Engineer: The target is a DNA-binding protein from an unclassified Cryobacterium, possibly just one domain: MRTYNGPRALTPAEVAEKTGFAAQTLANWRGLGKGPAFYKVGRLVRYDEVILDAWIAELRGGPTPKPHKNPTTPHN

The starting nanobody, numbered sequentially: DVQLVESGGGLVQPGGSLRLSCAYSGSIYGKPIVDWYRQAPGKERELVAGIQPQVGSPADSTNYADSVKGRFTISRDSAKNTVYLQMNSLKPEDTAVYYCNADVWRGGRFQSYWGQGTQVTVSS

Modelled complex:
């Protein structure tokens, strides 16, 4: 799916990388009805990238946050 | 940069009420995901309640631990950048340090921030 030129179905690990949340946080949130929307294909959890991006935008609010030296938490 | 300040803790008798506040400030450009956690001595930190924006709605979405449903209410006053935890019908087992946690989009990813905690003691 990563080379697919249409809407992407992301794994929990890919969402963790894209958002900075730990995969365990995302899993806990799925059980709580919290966090970005997801769906299942059999036992596999998937996230629609377009819906995820809208969720991020809602939480980010307005324009892009001001730049940082590094965008990841471990480097601060 | 980003600061969270909890307040409203104290000593209360069983059956009493308290209202905790979490004021967030700094480089925040949207409505953050905000959660209340608590930690009693000798126990692991546990999620109590959370609040987050909903895509396409002005209303927030909320969630609660089973142990506090019906007794605690989380809410947000966006004009004051403050999240509240109204705690009613308090029990001795609610005794803990309560922590506010916010997830904020910064530097191209979400980053997590914690307050210093506020003590809640429920005792006769």
């Amino acid at each position: 799916m990563r080379t697919y030129n249409g809407p992407r179905a992301l794994t929990p690990a890919e969402v963790a990388e894209k958002t900075g949340f730990a995969a365990q946080t995302l899993a806990n949130w799925r059980g709580l009805g919290k966090g970005p929307a997801f769906y299942k294909v059999g036992r596999l959890v998937r996230y629609d990238e377009v819906i995820l991006d809208a969720w991020i935008a809602e939480l980010r609010g307005g324009p892009t946050p001001k730049p940082h030296k590094n965008p990841t938490t471990p480097h601060n | 940069d980003v600061q969270l300040v909890e307040s409203g803790g104290g000593l209360v008798q069983p059956g009493g009420s308290l209202r905790l506040s979490c004021a967030y400030s700094g480089s925040i450009y949207g409505k953050p995901i905000v959660d209340w956690y608590r930690q009693a001595p000798g126990k692991e930190r546990e999620l109590v309640a959370g609040i987050q924006p909903q895509v396409g709605s002005p209303a927030d979405s909320t969630n609660y631990a089973d142990s506090v449903k019906g007794r605690f209410t989380i809410s947000r006053d966006s004009a004051k950048n403050t999240v509240y935890l109204q705690m009613n019908s308090l029990k001795p087992e609610d005794t803990a340090v309560y922590y506010c946690n916010a997830d904020v989009w910064r530097g191209g990813r979400f980053q997590s921030y914690w307050g210093q905690g506020t003590q809640v003691t429920v005792s006769s």

All structures and outcomes here are computed, not measured.

The first step changes the binder's CDR2: I to Y at position 51 and P to Y at 58, neither in steady contact with the target. Is that predicted to harm or help?

Analyst: Help, so this becomes the parent, the design we build on. The pose shifts, Y51 hydrogen-bonds through backbone with target K34, and binder K31 gains target L59. Y58 makes no steady contact, suggesting Y51 matters more.

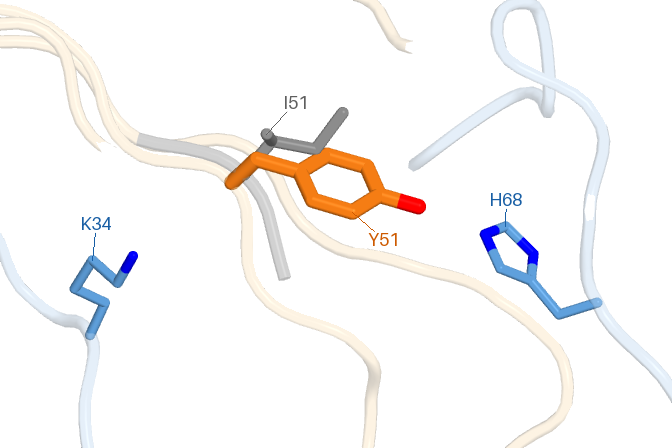
I to Y at 51 by target K34 and H68, with the old binder overlaid (old side chain gray, new orange, target blue). In every panel, a dashed line is a polar contact in that particular model; some don't hold up in repeat predictions, and the text doesn't count them.

Engineer: Next, K to S at 31, D to E at 35 and F to S at 110. K31 touches target L59, D35 bonds to target W29 and K34, and CDR3's F110 lies against target F21, I56 and L59. True or false: predicted affinity rises.

Analyst: False; it falls sharply, with no reliable pose. Disturbing three contact points together may be too much.

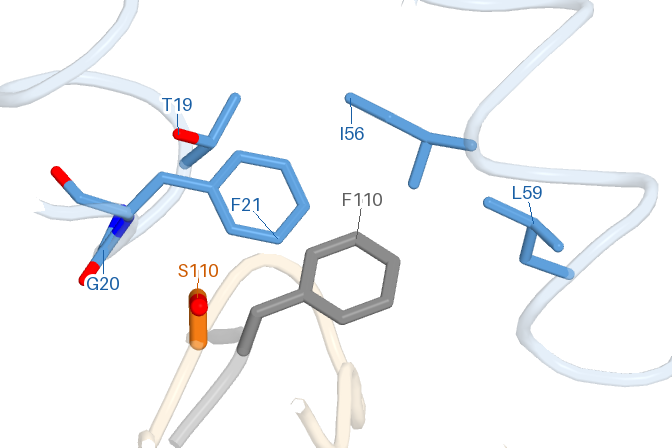
F to S at 110, overlaid near target T19, F21 and L59.

Engineer: Does V to G at 55, which rests on target W55 and E58, retain, exceed or fall short of the parent's predicted binding?

Analyst: It exceeds it and is kept. Glycine only grazes target E58, so the benefit may be less crowding or a freer CDR2 backbone.

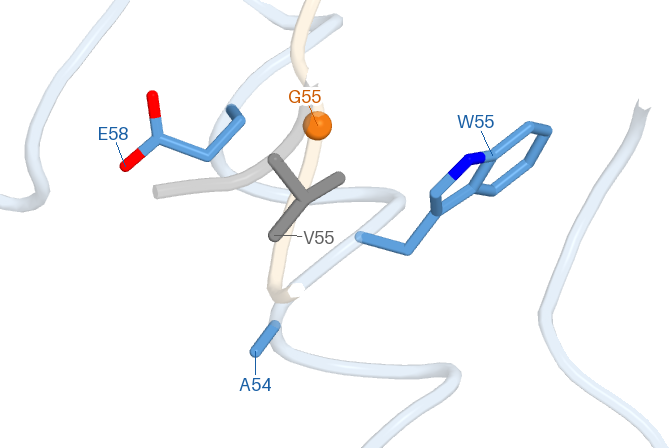
V to G at 55, by target A54, W55 and E58.

Engineer: Suppose we introduce G to L at 56, which brushes target E58. What happens?

Analyst: Predicted binding decreases. The pose shifts and leucine finds no steady partner, apparently adding bulk for nothing in this parent.

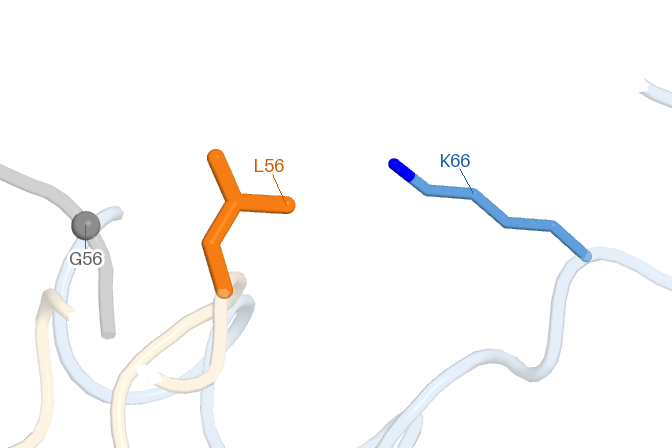
G to L at 56 near target K66, with the old binder overlaid.

Engineer: Take Q to Y at 52, G to M at 56 and W to R at 105. Q52 contacts target K34, G35 and W55, G56 skims target E58, and W105 covers target I56 and R60. Claim: variant and parent bind about equally.

Analyst: False; the variant is predicted to be far worse, without a dependable pose. Arginine facing target R60 could be repelled, though it isn't tested alone.

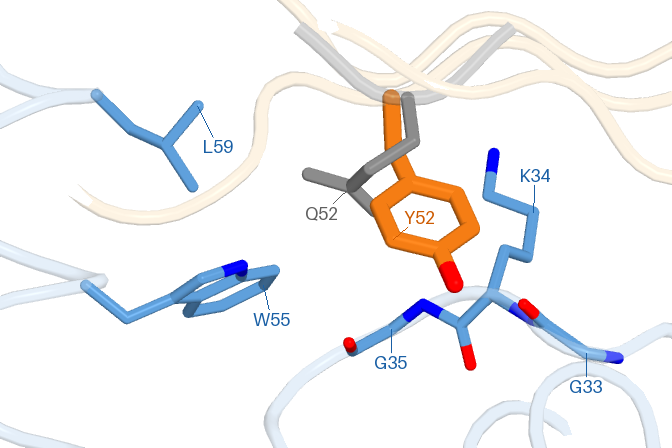
Q to Y at 52, overlaid near target K34, G35 and W55.

Engineer: Now I to V at 33, D to E at 35 and Y to W at 58. CDR1's I33 nestles among target F21, W29, W55 and L59, D35 salt-bridges target K34, and Y58 is free. Harmful or helpful?

Analyst: Very harmful in the prediction, with no credible pose. The CDR1 changes preserve chemistry but alter length, so exact fit may matter.

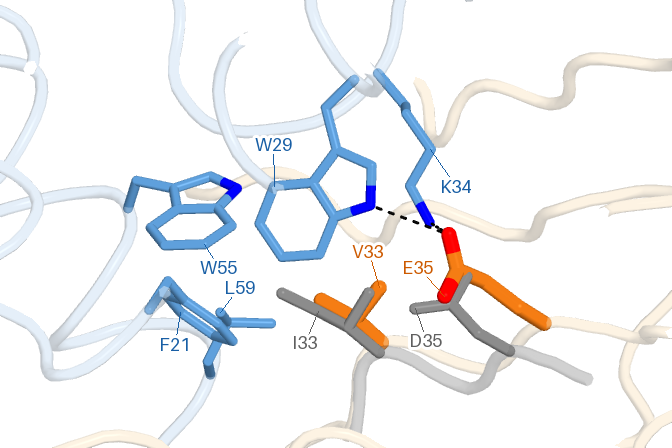
I to V at 33 and D to E at 35, by target F21, W29 and K34.

Engineer: Consider Q to P at 54, D to E at 103 and W to Y at 105. Q54 grazes target E58, D103 meets target F21 and W29, and W105 meets target I56 and R60. True or false: predicted affinity goes up.

Analyst: True, and all three carry forward. E103 and Y105 keep the same partners, while P54 has no steady one. The contacts don't explain the gain.

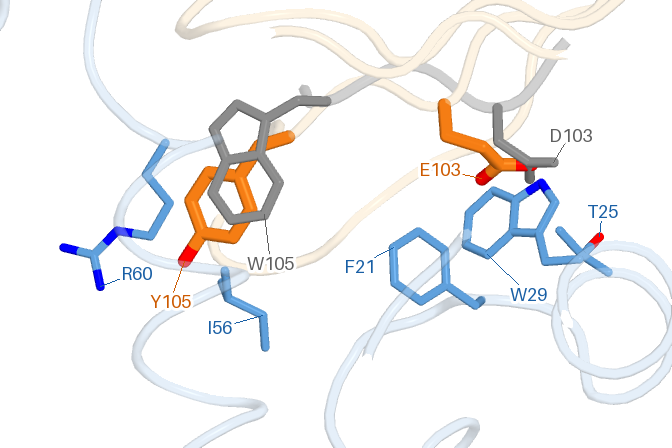
D to E at 103 and W to Y at 105, by target F21, W29, I56 and R60.

Engineer: In CDR1, take G to S at 30, I to T at 33 and D to A at 35. G30 skims target residues 59 to 62, I33 sits among the target's aromatics, and D35 pairs with target K34. How does this compare with the parent?

Analyst: It falls far short in prediction, with no trustworthy pose. Threonine puts a hydroxyl into a greasy patch and alanine cannot form the salt bridge; either could contribute.

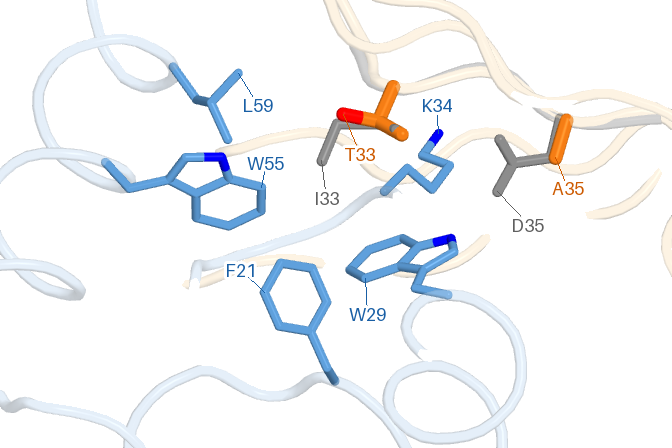
I to T at 33 and D to A at 35, overlaid near target W29 and K34.

Engineer: What happens with Y to F at 29 and F to G at 110? Y29 brushes target R60; F110 shares a backbone hydrogen bond with target T19 and covers target F21, I56 and L59.

Analyst: Predicted binding stays about level, and the parent stands. F29 has no steady contact. G110 keeps the backbone bond, and binder Y105 gains target T19 and F21, perhaps compensating for the missing ring.

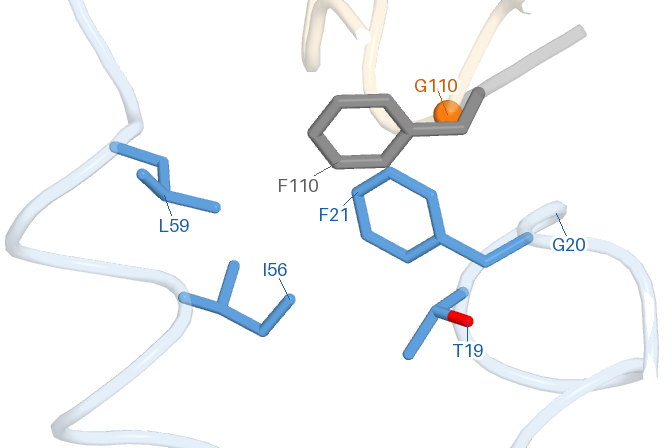
F to G at 110, by target T19, F21, I56 and L59.

Engineer: Next come G to L at 56, E to M at 103 and R to A at 106. G56's backbone now bonds to target E58, E103 lies on target F21 and W29, and R106 is free. Claim: this roughly equals the parent.

Analyst: False; it is predicted to bind better and becomes the parent. L56 adds a backbone bond to target E58 and leans on E58 and G61, while binder S57 and Y58 also engage E58. M103 keeps its aromatic partners, plausibly suiting them better than a charge, and A106 stays free. Leucine hurt earlier, so context seems to matter.

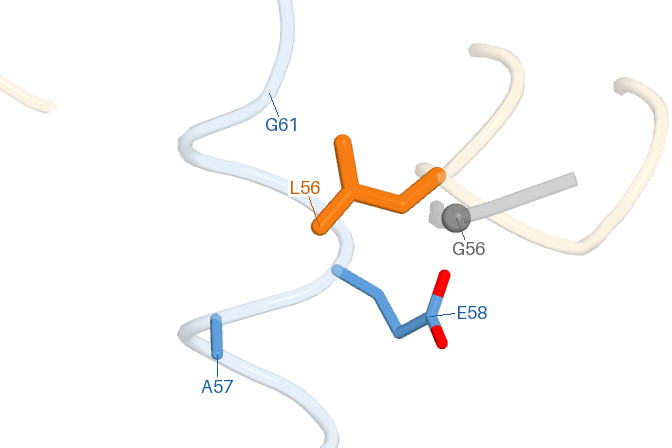
G to L at 56, by target A57, E58 and G61.

Engineer: Are V to I at 34, Q to S at 52 and R to P at 109 harmful or helpful? V34 and Q52 lightly touch target K34, and R109 bonds to target E17's backbone.

Analyst: Strongly harmful, by prediction. I34 and S52 still only graze target K34, and proline cannot donate the E17 bond. The pose shifts, costing binder L56 a backbone bond to target E58, which may add to the damage.

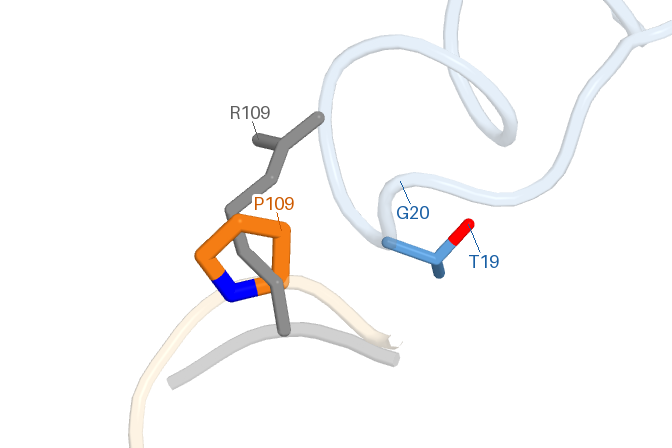
R to P at 109 near target T19 and G20, with the old binder overlaid.

Engineer: Take L to R at 56 and S to N at 57, both bonded to target E58, plus F to E at 110, on the target's hydrophobic patch. True or false: these boost predicted affinity.

Analyst: False; it drops steeply, and no convincing pose emerges. A charge against that patch is probably costly, and the E58 bonds may suffer too.

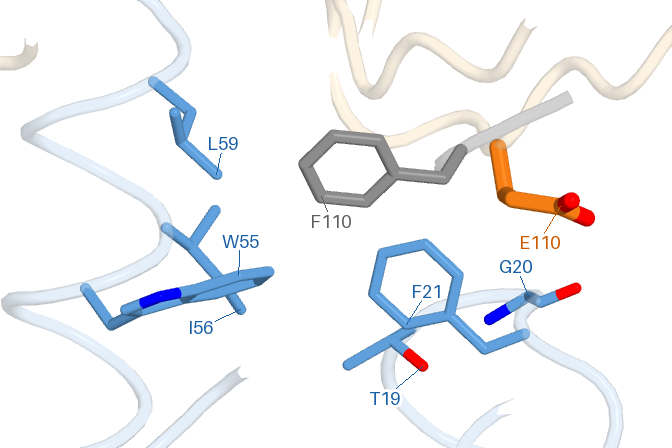
F to E at 110, overlaid near target F21, W55, I56 and L59.

Engineer: In CDR3, take Y to R at 105, G to S at 107 and R to S at 109. Y105 rests on target I56 and R60, G107 is free, and R109 reaches target E17. Is binding retained?

Analyst: It is predicted to fall far short, with no reliable pose. Both variants with arginine at 105 fare badly, hinting that an aromatic fits better, though both carry other mutations.

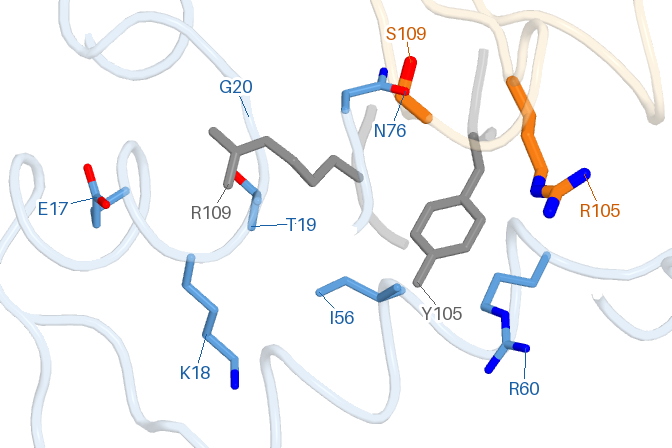
Y to R at 105 and R to S at 109, overlaid near target E17, I56 and R60.

Engineer: Suppose we make G to W at 55, which skims target E58, and Q to H at 111, which is free. What follows?

Analyst: Predicted binding decreases greatly. H111 stays free. The tryptophan contacts target I51, W55 and E58, but the pose shifts and binder L56 loses its hold on E58. The bulk probably displaces the loop.

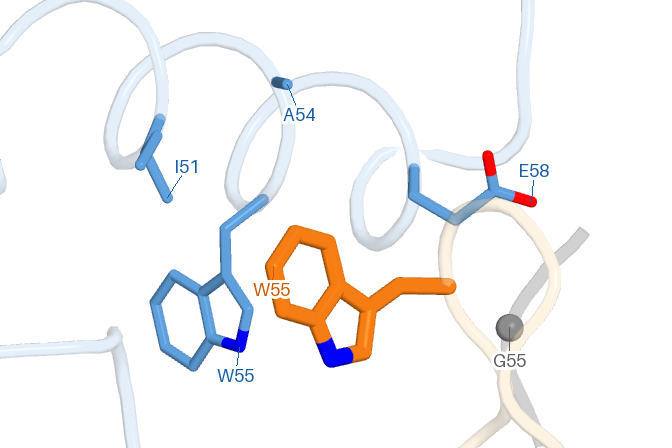
G to W at 55, by target I51, W55 and E58.

Engineer: Y to I at 51 reverts the residue bonded through backbone to target K34. Claim: binding is about equal.

Analyst: False; it is predicted to be far worse. Isoleucine makes no steady contact, the pose shifts, and binder D35 and Y37 lose hydrogen bonds to target W29 and N28. Tyrosine seems to hold the whole arrangement in place.

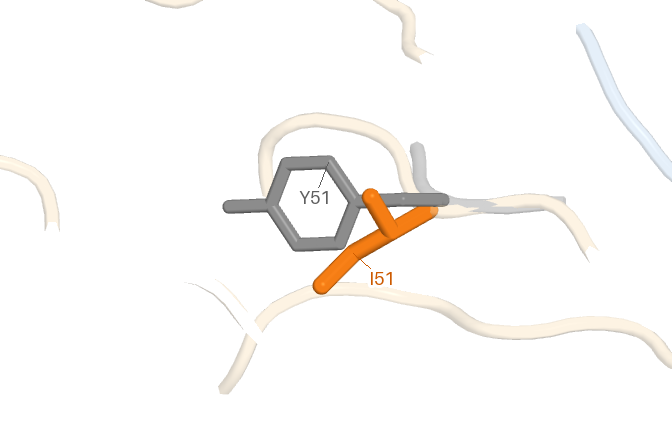
Y to I at 51, with the old binder overlaid and no target residue close enough to draw.

Engineer: Is I to W at 33, which contacts target F21 and W29, harmful or helpful?

Analyst: Very harmful in the model, leaving no dependable pose. Tryptophan is hydrophobic but likely too large for this spot.

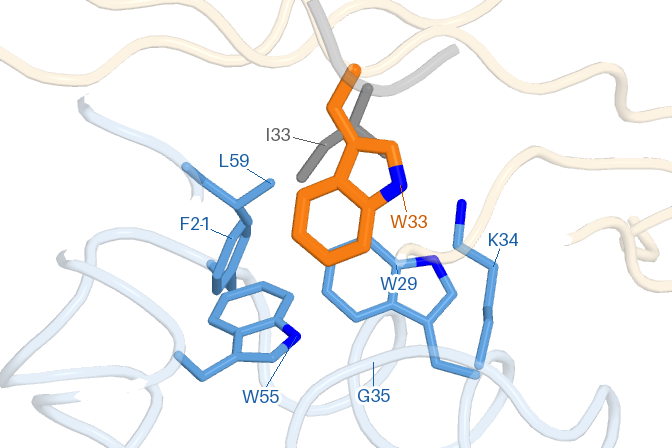
I to W at 33, overlaid near target F21, W29 and W55.

Engineer: Now Y to F at 58, which leans on target E58, and F to S at 110, on the hydrophobic patch. True or false: predicted affinity improves.

Analyst: False; it falls heavily. S110 keeps the target T19 bond and adds backbone partners in target G20 and F21, but the pose shifts and binder residues 56 to 58 lose contacts with target E58. Glycine was tolerated at 110 earlier, so losing that ring may not be the whole cause.

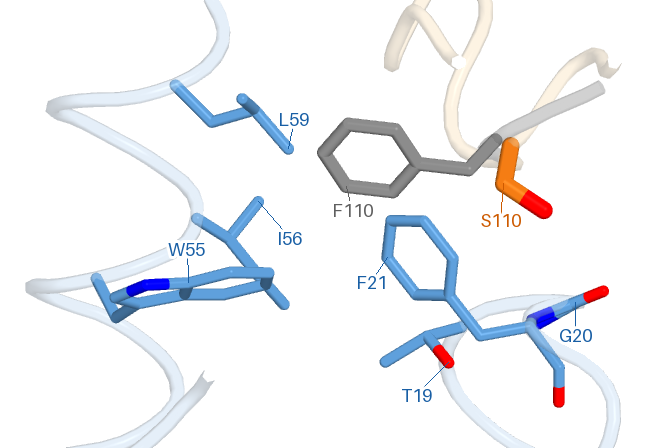
F to S at 110, by target T19, G20 and F21.

Engineer: How do I to V at 33, against target F21 and W29, and G to A at 55, grazing target E58, compare with the parent?

Analyst: They fall far short in prediction. V33 trades target F21 for L59, and A55 touches target W55 and E58. The pose shifts and binder L56 and S57 lose backbone bonds to E58, so even a methyl at 55 may crowd the loop.

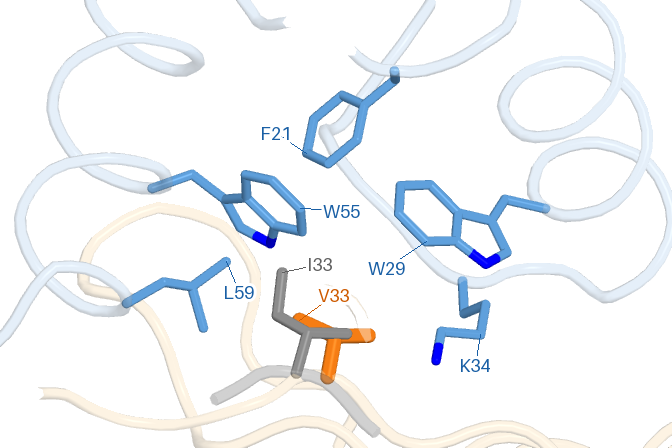
I to V at 33, by target F21, W29 and L59.

Engineer: What happens with D to Y at 35, G to R at 50 and Y to M at 58? D35 bonds to target W29 and K34, G50 skims target L32 and K34, and Y58 touches target E58.

Analyst: Predicted binding decreases drastically, with no credible pose. Removing the acid and adding a positive charge beside target K34 plausibly works against it.

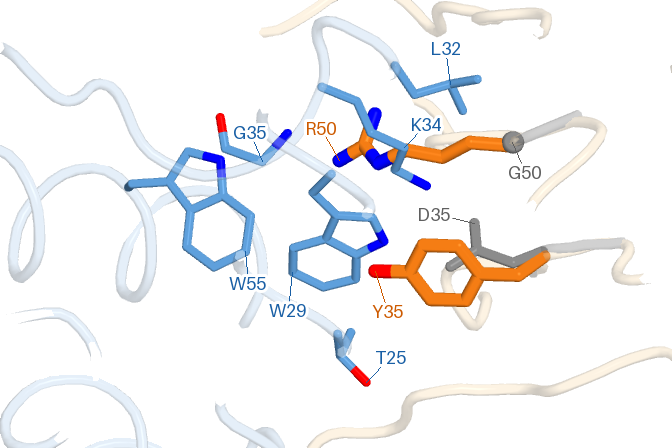
D to Y at 35 and G to R at 50, overlaid near target W29, L32 and K34.

Engineer: Which design comes out best, and what does this target want?

Analyst: The parent from step 10, confidently modelled and predicted to bind far better than the start: DVQLVESGGGLVQPGGSLRLSCAYSGSIYGKPIVDWYRQAPGKERELVAGYQPPGLSYADSTNYADSVKGRFTISRDSAKNTVYLQMNSLKPEDTAVYYCNAMVYAGGRFQSYWGQGTQVTVSS

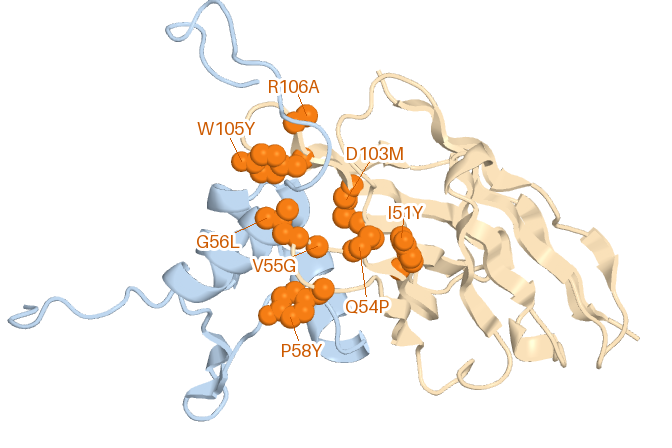
The final complex, target pale blue and binder pale orange, with changed side chains as orange spheres.

The predictions favor moderately sized hydrophobic residues, binder I33 and M103, against target F21 and W29. They favor binder D35 paired with target K34, and tyrosine at 51 beside it. In CDR2, glycine at 55 appears to leave room for L56, S57 and Y58 to grip target E58. In CDR3, they favor an aromatic at 105 over target I56 and R60, R109 reaching target E17, and a backbone bond from 110 to target T19; the ring at 110 was dispensable in one setting.

Avoid tryptophan at 33 and reverting 51 to isoleucine, each predicted to be very harmful alone. On evidence from combined mutations only, also avoid replacing D35, shrinking I33, enlarging G55, or putting arginine at 105 or a polar side chain at 110.